Side-chain requirements of a minibinder against a bacterial sialate O-acetylesterase domain-containing protein

The target, a bacterial sialate O-acetylesterase domain-containing protein, is represented by this sequence: MTRRLSTTLLAALLAATSAFAEPAPKDMKLFLLIGQSNMAGRGKVEPQDQEVNPKIFMLTKDLKWVPAKDPLHFDKPVAGVGPGSQFAREISKADPTATIGLIPCAVGGTTLDQWKDDGALYKDAVKRAKEAMKNGKLAGILWHQGEADSAPDKVTSYADRFSSMIGSLRKDLQADKVPVLVGELGRFRPASKAFNDNLPAVVAKVPLCGLVKSDDLMDKGDKLHFDAASARKFGQSYAAEYLKLAKP

The starting design is a 66-residue minibinder: MPVEVKSVGEGNEIQIFEFYKDGKKIGEFRVKNANDVTVEDVYSFAKKIVKPEDRESVYEQILIAF

Predicted complex (target, then binder):
Amino acid sequence: MTRRLSTTLLAALLAATSAFAEPAPKDMKLFLLIGQSNMAGRGKVEPQDQEVNPKIFMLTKDLKWVPAKDPLHFDKPVAGVGPGSQFAREISKADPTATIGLIPCAVGGTTLDQWKDDGALYKDAVKRAKEAMKNGKLAGILWHQGEADSAPDKVTSYADRFSSMIGSLRKDLQADKVPVLVGELGRFRPASKAFNDNLPAVVAKVPLCGLVKSDDLMDKGDKLHFDAASARKFGQSYAAEYLKLAKP
Amino acid sequence: MPVEVKSVGEGNEIQIFEFYKDGKKIGEFRVKNANDVTVEDVYSFAKKIVKPEDRESVYEQILIAF
């Protein structure tokens, strides 16, 4: 009896069990995750981030639903812990009967101009959201971006550019009543101050939009990316703001 | 004028970092394997070609690309 035969049989069995997996979840509450590296996540993955909740799913790069587990995103090899996982855990606590679907679409290093409705990032997010909506209903849009737009001229124009992009997104997804959550940039970064000071005006320009504060959040040592604990805390804050906006 | 860092690639992958001072290209860092490149790799190169006063801004621009 050769170990090579046993290994081949085990590999075939694992492939067969994957092909025999449960049907995709239905009637999900869907959350679209868009923006740049701090939405995608750069926090170091820890054992707690590998724990699976049977009610929480993520849409893979290949448009398959799998149990959600950090990293949610696949934008870069450095994808790690972002706010999306803890956000979903808080929503699950608030509605234990819900099945939750996360739609990872954030890409590190991207500008708001690259998110315009004629661009590849926007079109990919719409495509992935529409695919996800075959299995559920869009319940929220989570945005975190602005490190790449912190220069003064970019800050000045941000509200108009963001409002335009969200307006297009809501039209394309029939999502006029879907809450949008916008997070502050990390306060540990000096360039974030001017950007964050403008965020109340940005949020005010968008209907059904909430501001998520980044108070007391810490970087991972690089003064730009949140550490894992702060990313999870940010997810809690996103969920608290979502629940305020989602009240009947 | 601060050094400008441009990341050039296909899709979401970074293939080349280009460095400009006053509109003139002063160097580039080419990546053979995008999955093996770190911020520290790019910054170590950049430090060789930029003045000390530009290093913090250049570091942040590299970091944002990740």
């Amino acid at each position: 009896m050769t170990r090579r035969l046993s290994t081949t049989l085990l590999a075939a069995l694992l492939a067969a069990t994957s092909a025999f997996a449960e049907p995709a979840p239905k009637d999900m509450k869907l959350f679209l995750l868009i923006g740049q590296s701090n939405m995608a996540g750069r926090g170091k993955v820890e054992p707690q981030d590998q724990e699976v909740n049977p009610k929480i799913f993520m849409l893979t790069k290949d448009l398959k639903w799998v149990p959600a587990k950090d990293p949610l995103h696949f934008d870069k090899p450095v994808a790690g812990v972002g706010p999306g996982s803890q956000f979903a855990r808080e929503i699950s606590k608030a509605d234990p009967t819900a099945t939750i679907g996360l739609i990872p679409c954030a890409v590190g290093g991207t500008t708001l101009d690259q998110w315009k409705d004629d661009g590849a990032l926007y079109k990919d997010a719409v495509k992935r959201a529409k695919e996800a909506m075959k299995n559920g209903k869009l319940a929220g849009i989570l945005w975190h971006q602005g490190e790449a737009d912190s220069a003064p001229d970019k800050v000045t124009s941000y509200a108009d550019r963001f409002s335009s992009m969200i307006g297009s997104l809501r039209k394309d997804l029939q999502a006029d009543k879907v809450p949008v959550l916008v997070g502050e940039l990390g306060r540990f970064r000096p360039a974030s101050k001017a950007f964050n000071d403008n965020l109340p005006a940005v949020v005010a320009k968008v209907p059904l939009c909430g501001l998520v504060k980044s108070d007391d959040l810490m970087d991972k040592g690089d003064k730009l990316h949140f550490d894992a604990a702060s990313a999870r805390k940010f997810g809690q804050s996103y969920a608290a703001e979502y629940l305020k906006l989602a009240k009947p | 004028m601060p050094v400008e860092v441009k990341s050039v690639g296909e899709g979401n992958e970074i293939q080349i970092f280009e460095f400009y001072k006053d509109g003139k290209k002063i160097g580039e860092f080419r990546v053979k394997n995008a999955n093996d490149v770190t911020v520290e790799d790019v910054y170590s190169f950049a430090k060789k070609i930029v003045k000390p006063e530009d290093r913090e801004s250049v570091y942040e621009q590299i970091l944002i690309a990740f």

The site is built mainly from target loops, which the starting design meets with the end of its second helix. Binder Leu63 lies against target Asp222, Leu224 and His225, while binder Ile64 rests on target Glu147, Ala148 and Leu224 and shares a backbone hydrogen bond with target Gly109. The backbones of binder Ala65 and Phe66 hydrogen-bond to target Lys76 and Arg42, respectively. Binder Glu60 forms a salt bridge with target Arg189, and binder Asn35 leans on target Pro77.

All complexes here are computed models, and the binding outcomes are predictions drawn from them, not measurements. Each mutant carries one substitution in the binder and is compared with the baseline, the best design up to that point.

1. Leu63 to Phe replaces the second-helix residue that lies against target Asp222, Leu224 and His225. In predicted binding, this mutant is severely impaired, and the starting design remains the baseline. The binder cannot be reliably placed on the target, so there are no new contacts to interpret. A rigid aromatic ring may be too bulky for the space that leucine occupies.

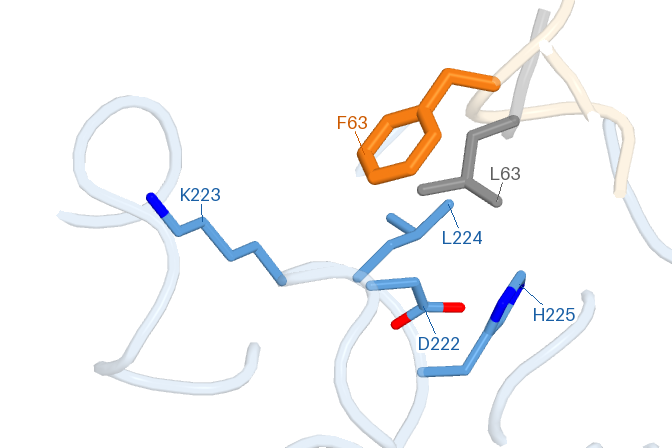
Leu63 to Phe near target Asp222, Lys223, Leu224 and His225, with the old side chain in gray, the new one in orange and target residues in blue. Dashes in these pictures mark polar contacts in a single prediction; the text follows the consensus of the predictions, so the two can differ.

2. Asn33 to Arg alters a loop residue that has no persistent contact with the target. With this substitution, the complex is expected to form more readily, and the mutant becomes the baseline. The binder shifts, bringing Arg33 near the like-charged target Lys76 and giving up the hydrogen bonds from its Ile64 and Ala65 backbones to target Gly109 and Lys76. These changes do not explain the gain, although arginine's length may help it reach the target loops.

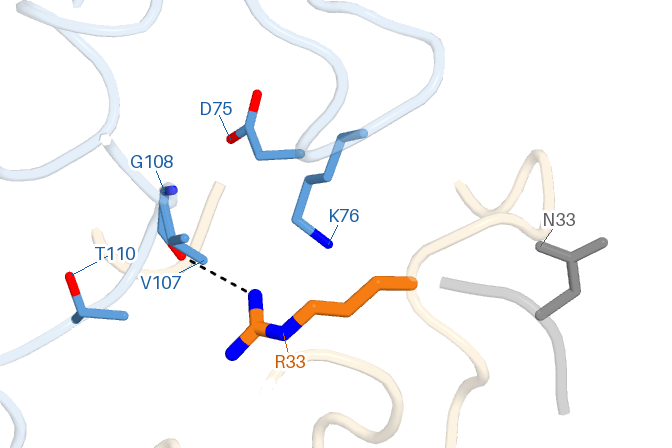
Asn33 to Arg, with the old binder laid onto the new pose, near target Asp75, Lys76, Val107, Gly108 and Thr110.

3. Leu63 to Ala shortens a side chain that now rests on target Asp222 and Leu224. Relative to the baseline, the substitution is predicted to strongly disfavor complex formation, and it is not retained. No dependable binding arrangement emerges. A lone methyl group probably leaves too little nonpolar surface to hold the helix against target Leu224.

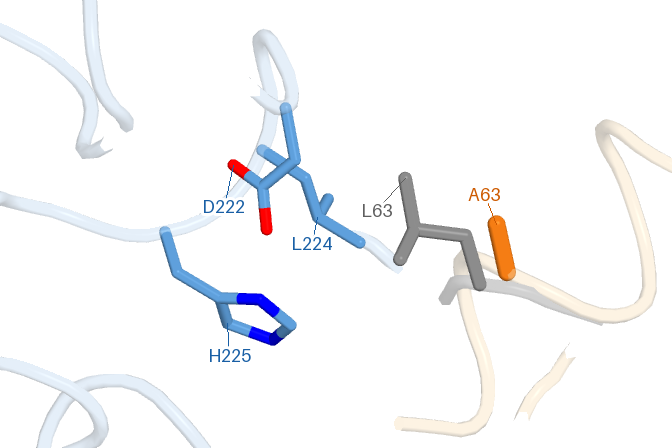
Leu63 to Ala beside target Asp222, Leu224 and His225.

4. Leu63 to Phe is next made in the Arg33 background, where the leucine contacts target Asp222 and Leu224. Modelled binding is again greatly impaired, and leucine stays. The binder's position is once more uncertain, which suggests that the ring fits poorly whichever of the two residues occupies binder position 33.

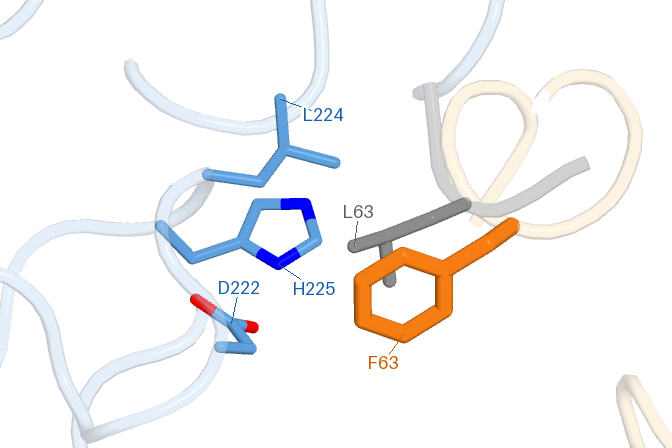
Leu63 to Phe beside target Asp222, Leu224 and His225.

5. Ala65 to Gly removes a methyl group at the end of the second helix, where alanine only grazes target Lys76, Gly108 and Gly109. If the binder takes this substitution, its complex is predicted to form much more readily, and Gly65 joins Arg33 in the baseline. Glycine brushes the same residues, but Ser7, on the binder's first strand, gains a hydrogen bond to the backbone of target Gly109. Losing the methyl plausibly lets this glycine-containing target loop settle within reach of the serine.

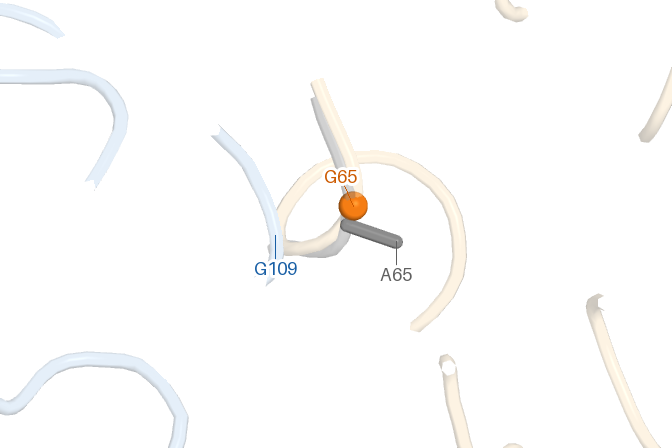
Ala65 to Gly beside target Gly109.

6. Asn12 to Ile changes a loop residue that hydrogen-bonds to target Asp124. Against the baseline, the substitution seems in the models to favor complex formation, and it is carried forward. Ile12 lies against Ala120 and Asp124 in a helical part of the target. Covering nonpolar surface there is probably worth more than a hydrogen bond for which water can compete.

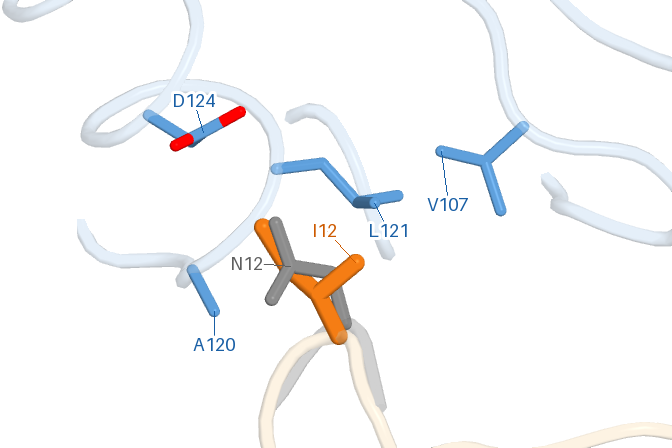
Asn12 to Ile with target Val107, Ala120, Leu121 and Asp124.

7. Ala34 to Asp places a negative charge at a loop position in marginal contact with target Pro77. Predicted binding is essentially unchanged, and the baseline keeps alanine. Asp34 only skims target Lys61 and Pro77. It forms no salt bridge with the lysine, so the carboxylate presumably stays in water and contributes little.

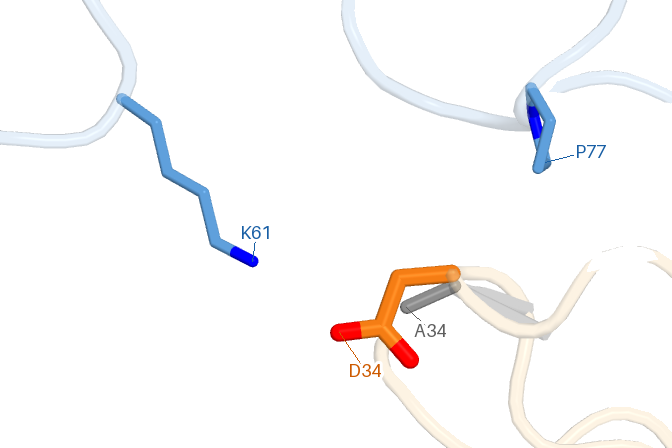
Ala34 to Asp near target Lys61 and Pro77.

8. Gln15 to Leu replaces a second-strand amide that hydrogen-bonds to target Lys76. The resulting complex is expected to form far less readily, so glutamine is kept. Leu15 touches the lysine but cannot hydrogen-bond through its side chain, and the binder moves. Its Ser7 switches from target Gly109 to Lys76, and its Ile12 leaves target Ala120 and Asp124. Binder Glu60 regains its salt bridge with target Arg189, and binder Ile64 its backbone bond with target Gly109, but these apparently do not compensate. Gln15 may therefore help to set the binder's orientation.

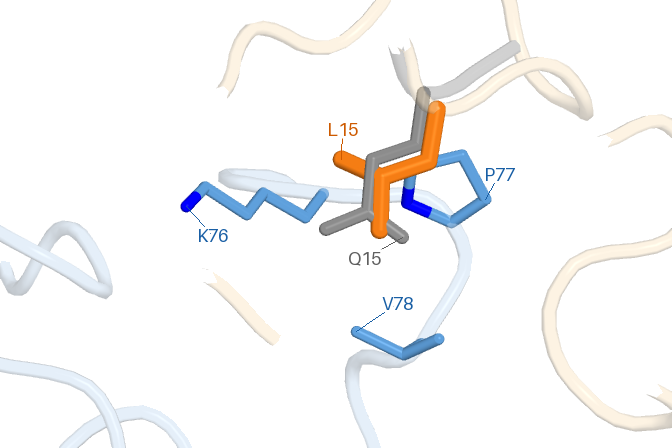
Gln15 to Leu, with the old binder laid onto the new pose, near target Lys76, Pro77 and Val78.

9. Arg33 to Asn restores the starting residue. In the present baseline, the arginine lies along target Val107 and hydrogen-bonds to the backbone of target Gly108, while still near target Lys76. Relative to this baseline, the reversal is computed to strongly disfavor complex formation, and it is set aside. Asn33 makes only glancing contact with target Asp75, Lys76 and Pro77, and binder Phe66 loses its packing against Lys76. Asparagine seems too short to reach target Val107 and Gly108, contacts that probably outweigh the repulsion between arginine and lysine.

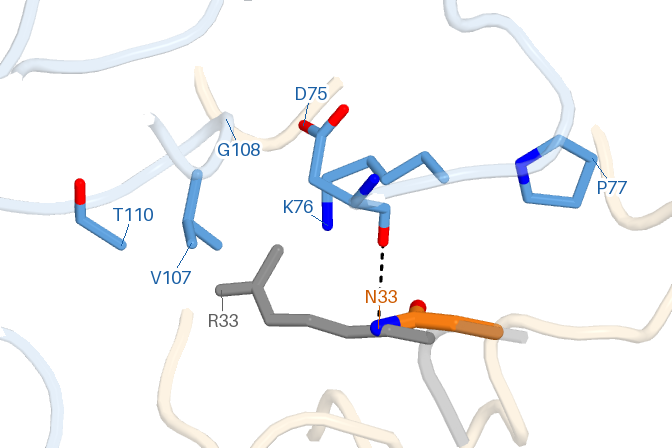
Arg33 to Asn with target Asp75, Lys76, Pro77, Val107, Gly108 and Thr110.

10. Gly65 to Leu adds a branched side chain where glycine lightly meets target Lys76, Gly108 and Gly109. In predicted binding, the mutant is heavily impaired, and glycine stays. Leu65 presses against target Gly109 and binder Ile12 gains contact with target Leu121, but binder Ser7 loses its hydrogen bond to Gly109. Since that bond is absent with both alanine and leucine, a side chain here probably obstructs the approach it requires.

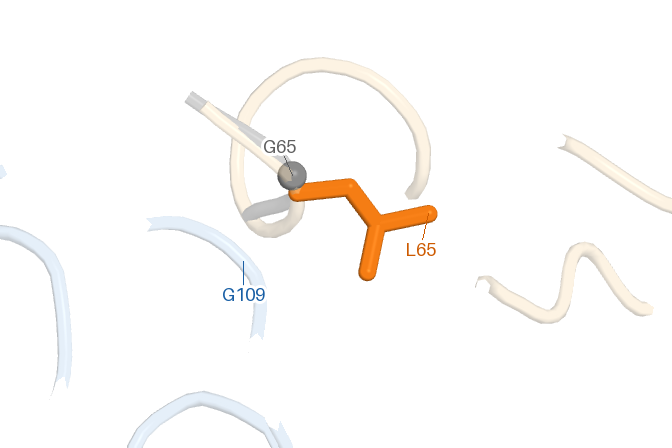
Gly65 to Leu beside target Gly109.

11. Leu63 to Val trims a side chain that in this baseline contacts target Asp222, Leu224 and His225. With valine, the complex is predicted to form about as readily, and the baseline is unaltered. Val63 retains only the contact with target Asp222, so those with Leu224 and His225 appear dispensable here. A medium-sized aliphatic group may be sufficient, although alanine and phenylalanine are tested only in earlier backgrounds, which limits the comparison.

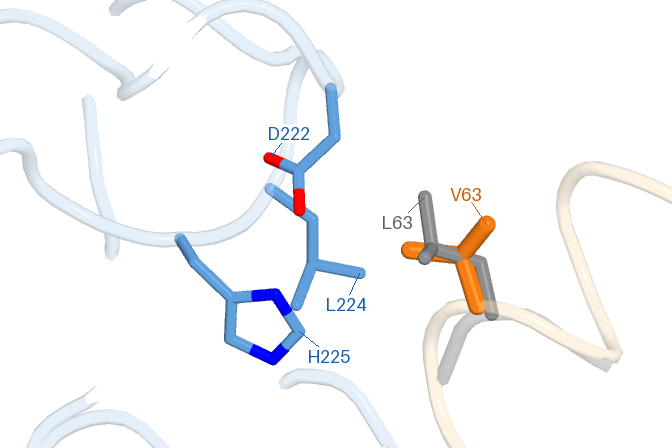
Leu63 to Val beside target Asp222, Leu224 and His225.

12. Asn35 to Glu lengthens and charges a loop residue that now just brushes target Pro77. Compared with the baseline, it seems to leave modelled complex formation unaffected, and it is not adopted. Glu35 stays at the fringe of the same proline, while binder Ile12 picks up a contact with target Leu121. Like its neighbor at position 34, this residue is probably too peripheral to matter much.

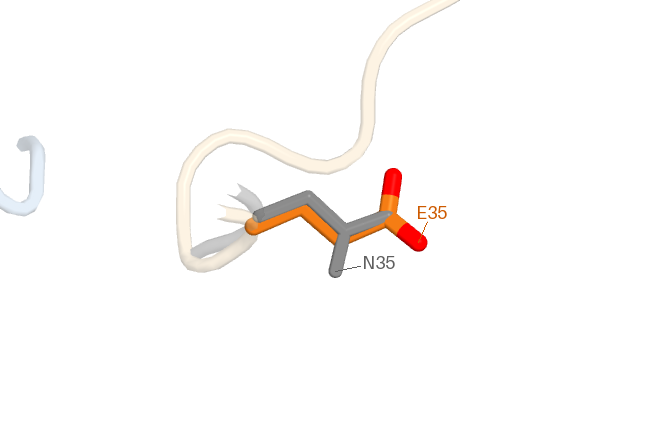
Asn35 to Glu, with no target residue close enough to be drawn.

13. Arg33 to Ile puts a nonpolar group in place of the side chain that engages target Val107 and Gly108 near Lys76. Computed binding is sharply impaired, and arginine is retained. Ile33 rests on target Asp75 instead, and binder Phe66 no longer lies against target Lys76. Removing the like charge apparently cannot make up for losing arginine's reach and hydrogen-bond donors.

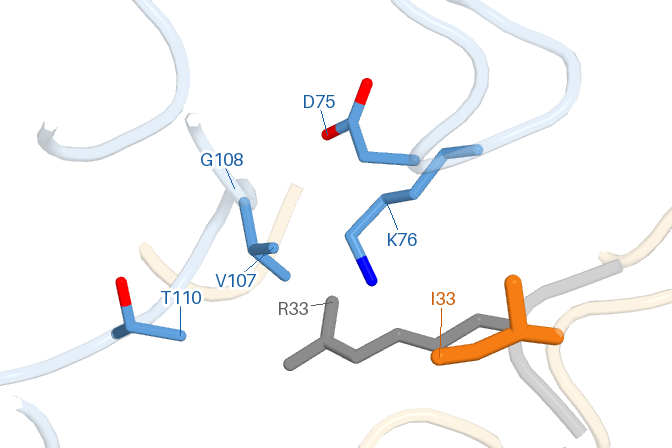
Arg33 to Ile with target Asp75, Lys76, Val107, Gly108 and Thr110.

14. Gln15 to Asp exchanges the neutral hydrogen-bond partner of target Lys76 for a shorter, acidic one. If the binder carries it, the complex is expected to form much less readily, so the baseline stands. Asp15 makes a salt bridge with the lysine, which also gains a hydrogen bond to the backbone of binder Gly65 and packing from binder Arg33, whose charge is no longer close to it. However, binder Ser7 and Arg33 lose their bonds to the backbones of target Gly109 and Gly108. The new pairing seems to reorganize the interface around the lysine at the expense of that more valuable loop.

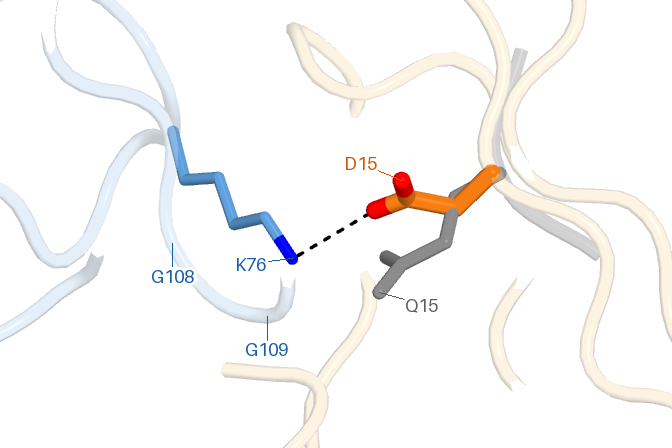
Gln15 to Asp with target Lys76, Gly108 and Gly109.

15. Arg33 to Val puts a small branched residue where arginine, close to target Lys76, contacts target Val107 and Gly108. Relative to the baseline, it is predicted to greatly disfavor complex formation and is not kept. Val33 sits against target Lys76, while binder Ser7 loses its bond to target Gly109, binder Ile12 its contact with target Asp124, and binder Phe66 its contact with Lys76. As with asparagine and isoleucine, the likely cause is a side chain too short to reach target Gly108.

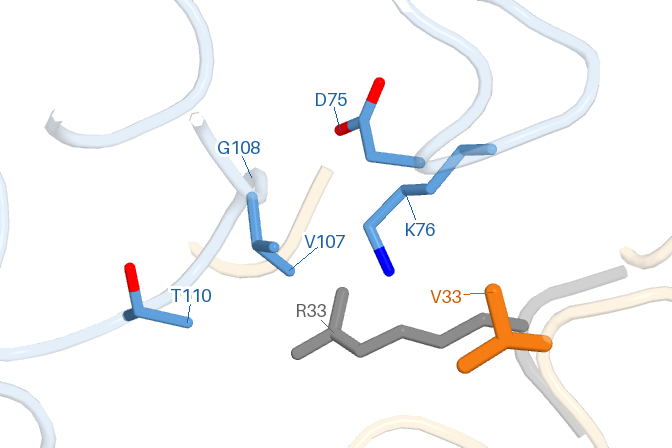
Arg33 to Val with target Asp75, Lys76, Val107, Gly108 and Thr110.

16. Glu40 to Asp shortens a first-helix residue that has no lasting contact with the target. In predicted binding, the mutant is about unchanged, and glutamate remains. Asp40 likewise finds no stable partner, as might be expected of a conservative change outside the interface. Binder Leu63 loses its contact with target His225 at no apparent cost.

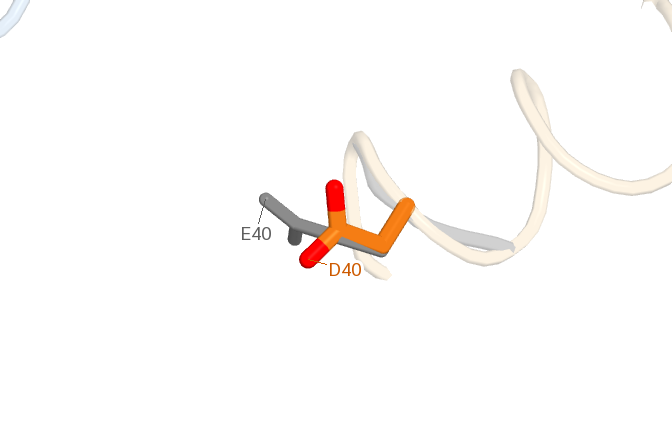
Glu40 to Asp, with no target residue near enough to be shown.

The best design of the series combines Asn12 to Ile, Asn33 to Arg and Ala65 to Gly. It ranks far above the starting design in predicted binding, and its interface is modelled with confidence.

Its sequence is: MPVEVKSVGEGIEIQIFEFYKDGKKIGEFRVKRANDVTVEDVYSFAKKIVKPEDRESVYEQILIGF

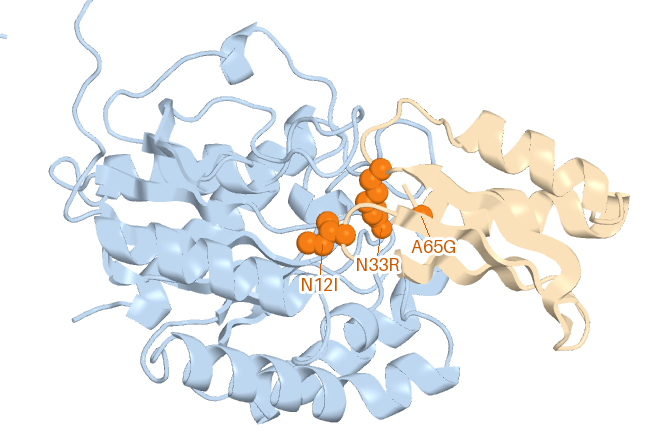
The whole final complex, with the target in pale blue, the binder in pale orange and the side chains that differ from the start as orange spheres.

Taken together, the predictions favor a binder that hydrogen-bonds to the target backbone at Gly108 and Gly109. Binder position 33 calls for the reach and hydrogen-bond donors of arginine, despite the nearby target Lys76, and position 65 for glycine, which appears to let binder Ser7 engage the same loop. At binder position 15, neutral glutamine is the preferred partner for target Lys76.

Nonpolar contacts complete the modelled interface. Isoleucine is favored at binder position 12, against target Ala120 and Asp124, and leucine or valine at position 63, beside target Asp222. Binder Ile64 covers target Glu147, Ala148 and Leu224, and binder Phe66 meets target Arg42 and Lys76, but neither is varied, so their preferences are untested. Binder positions 34, 35 and 40 tolerate the acidic substitutions tried, without benefit.

The predictions argue against shorter residues at binder position 33, added bulk at 65, alanine or phenylalanine at 63, and leucine or aspartate at 15. In these models, a new salt bridge or nonpolar contact is a poor trade when it costs the binder's side-chain hydrogen bonds to the backbone of target Gly108 or Gly109.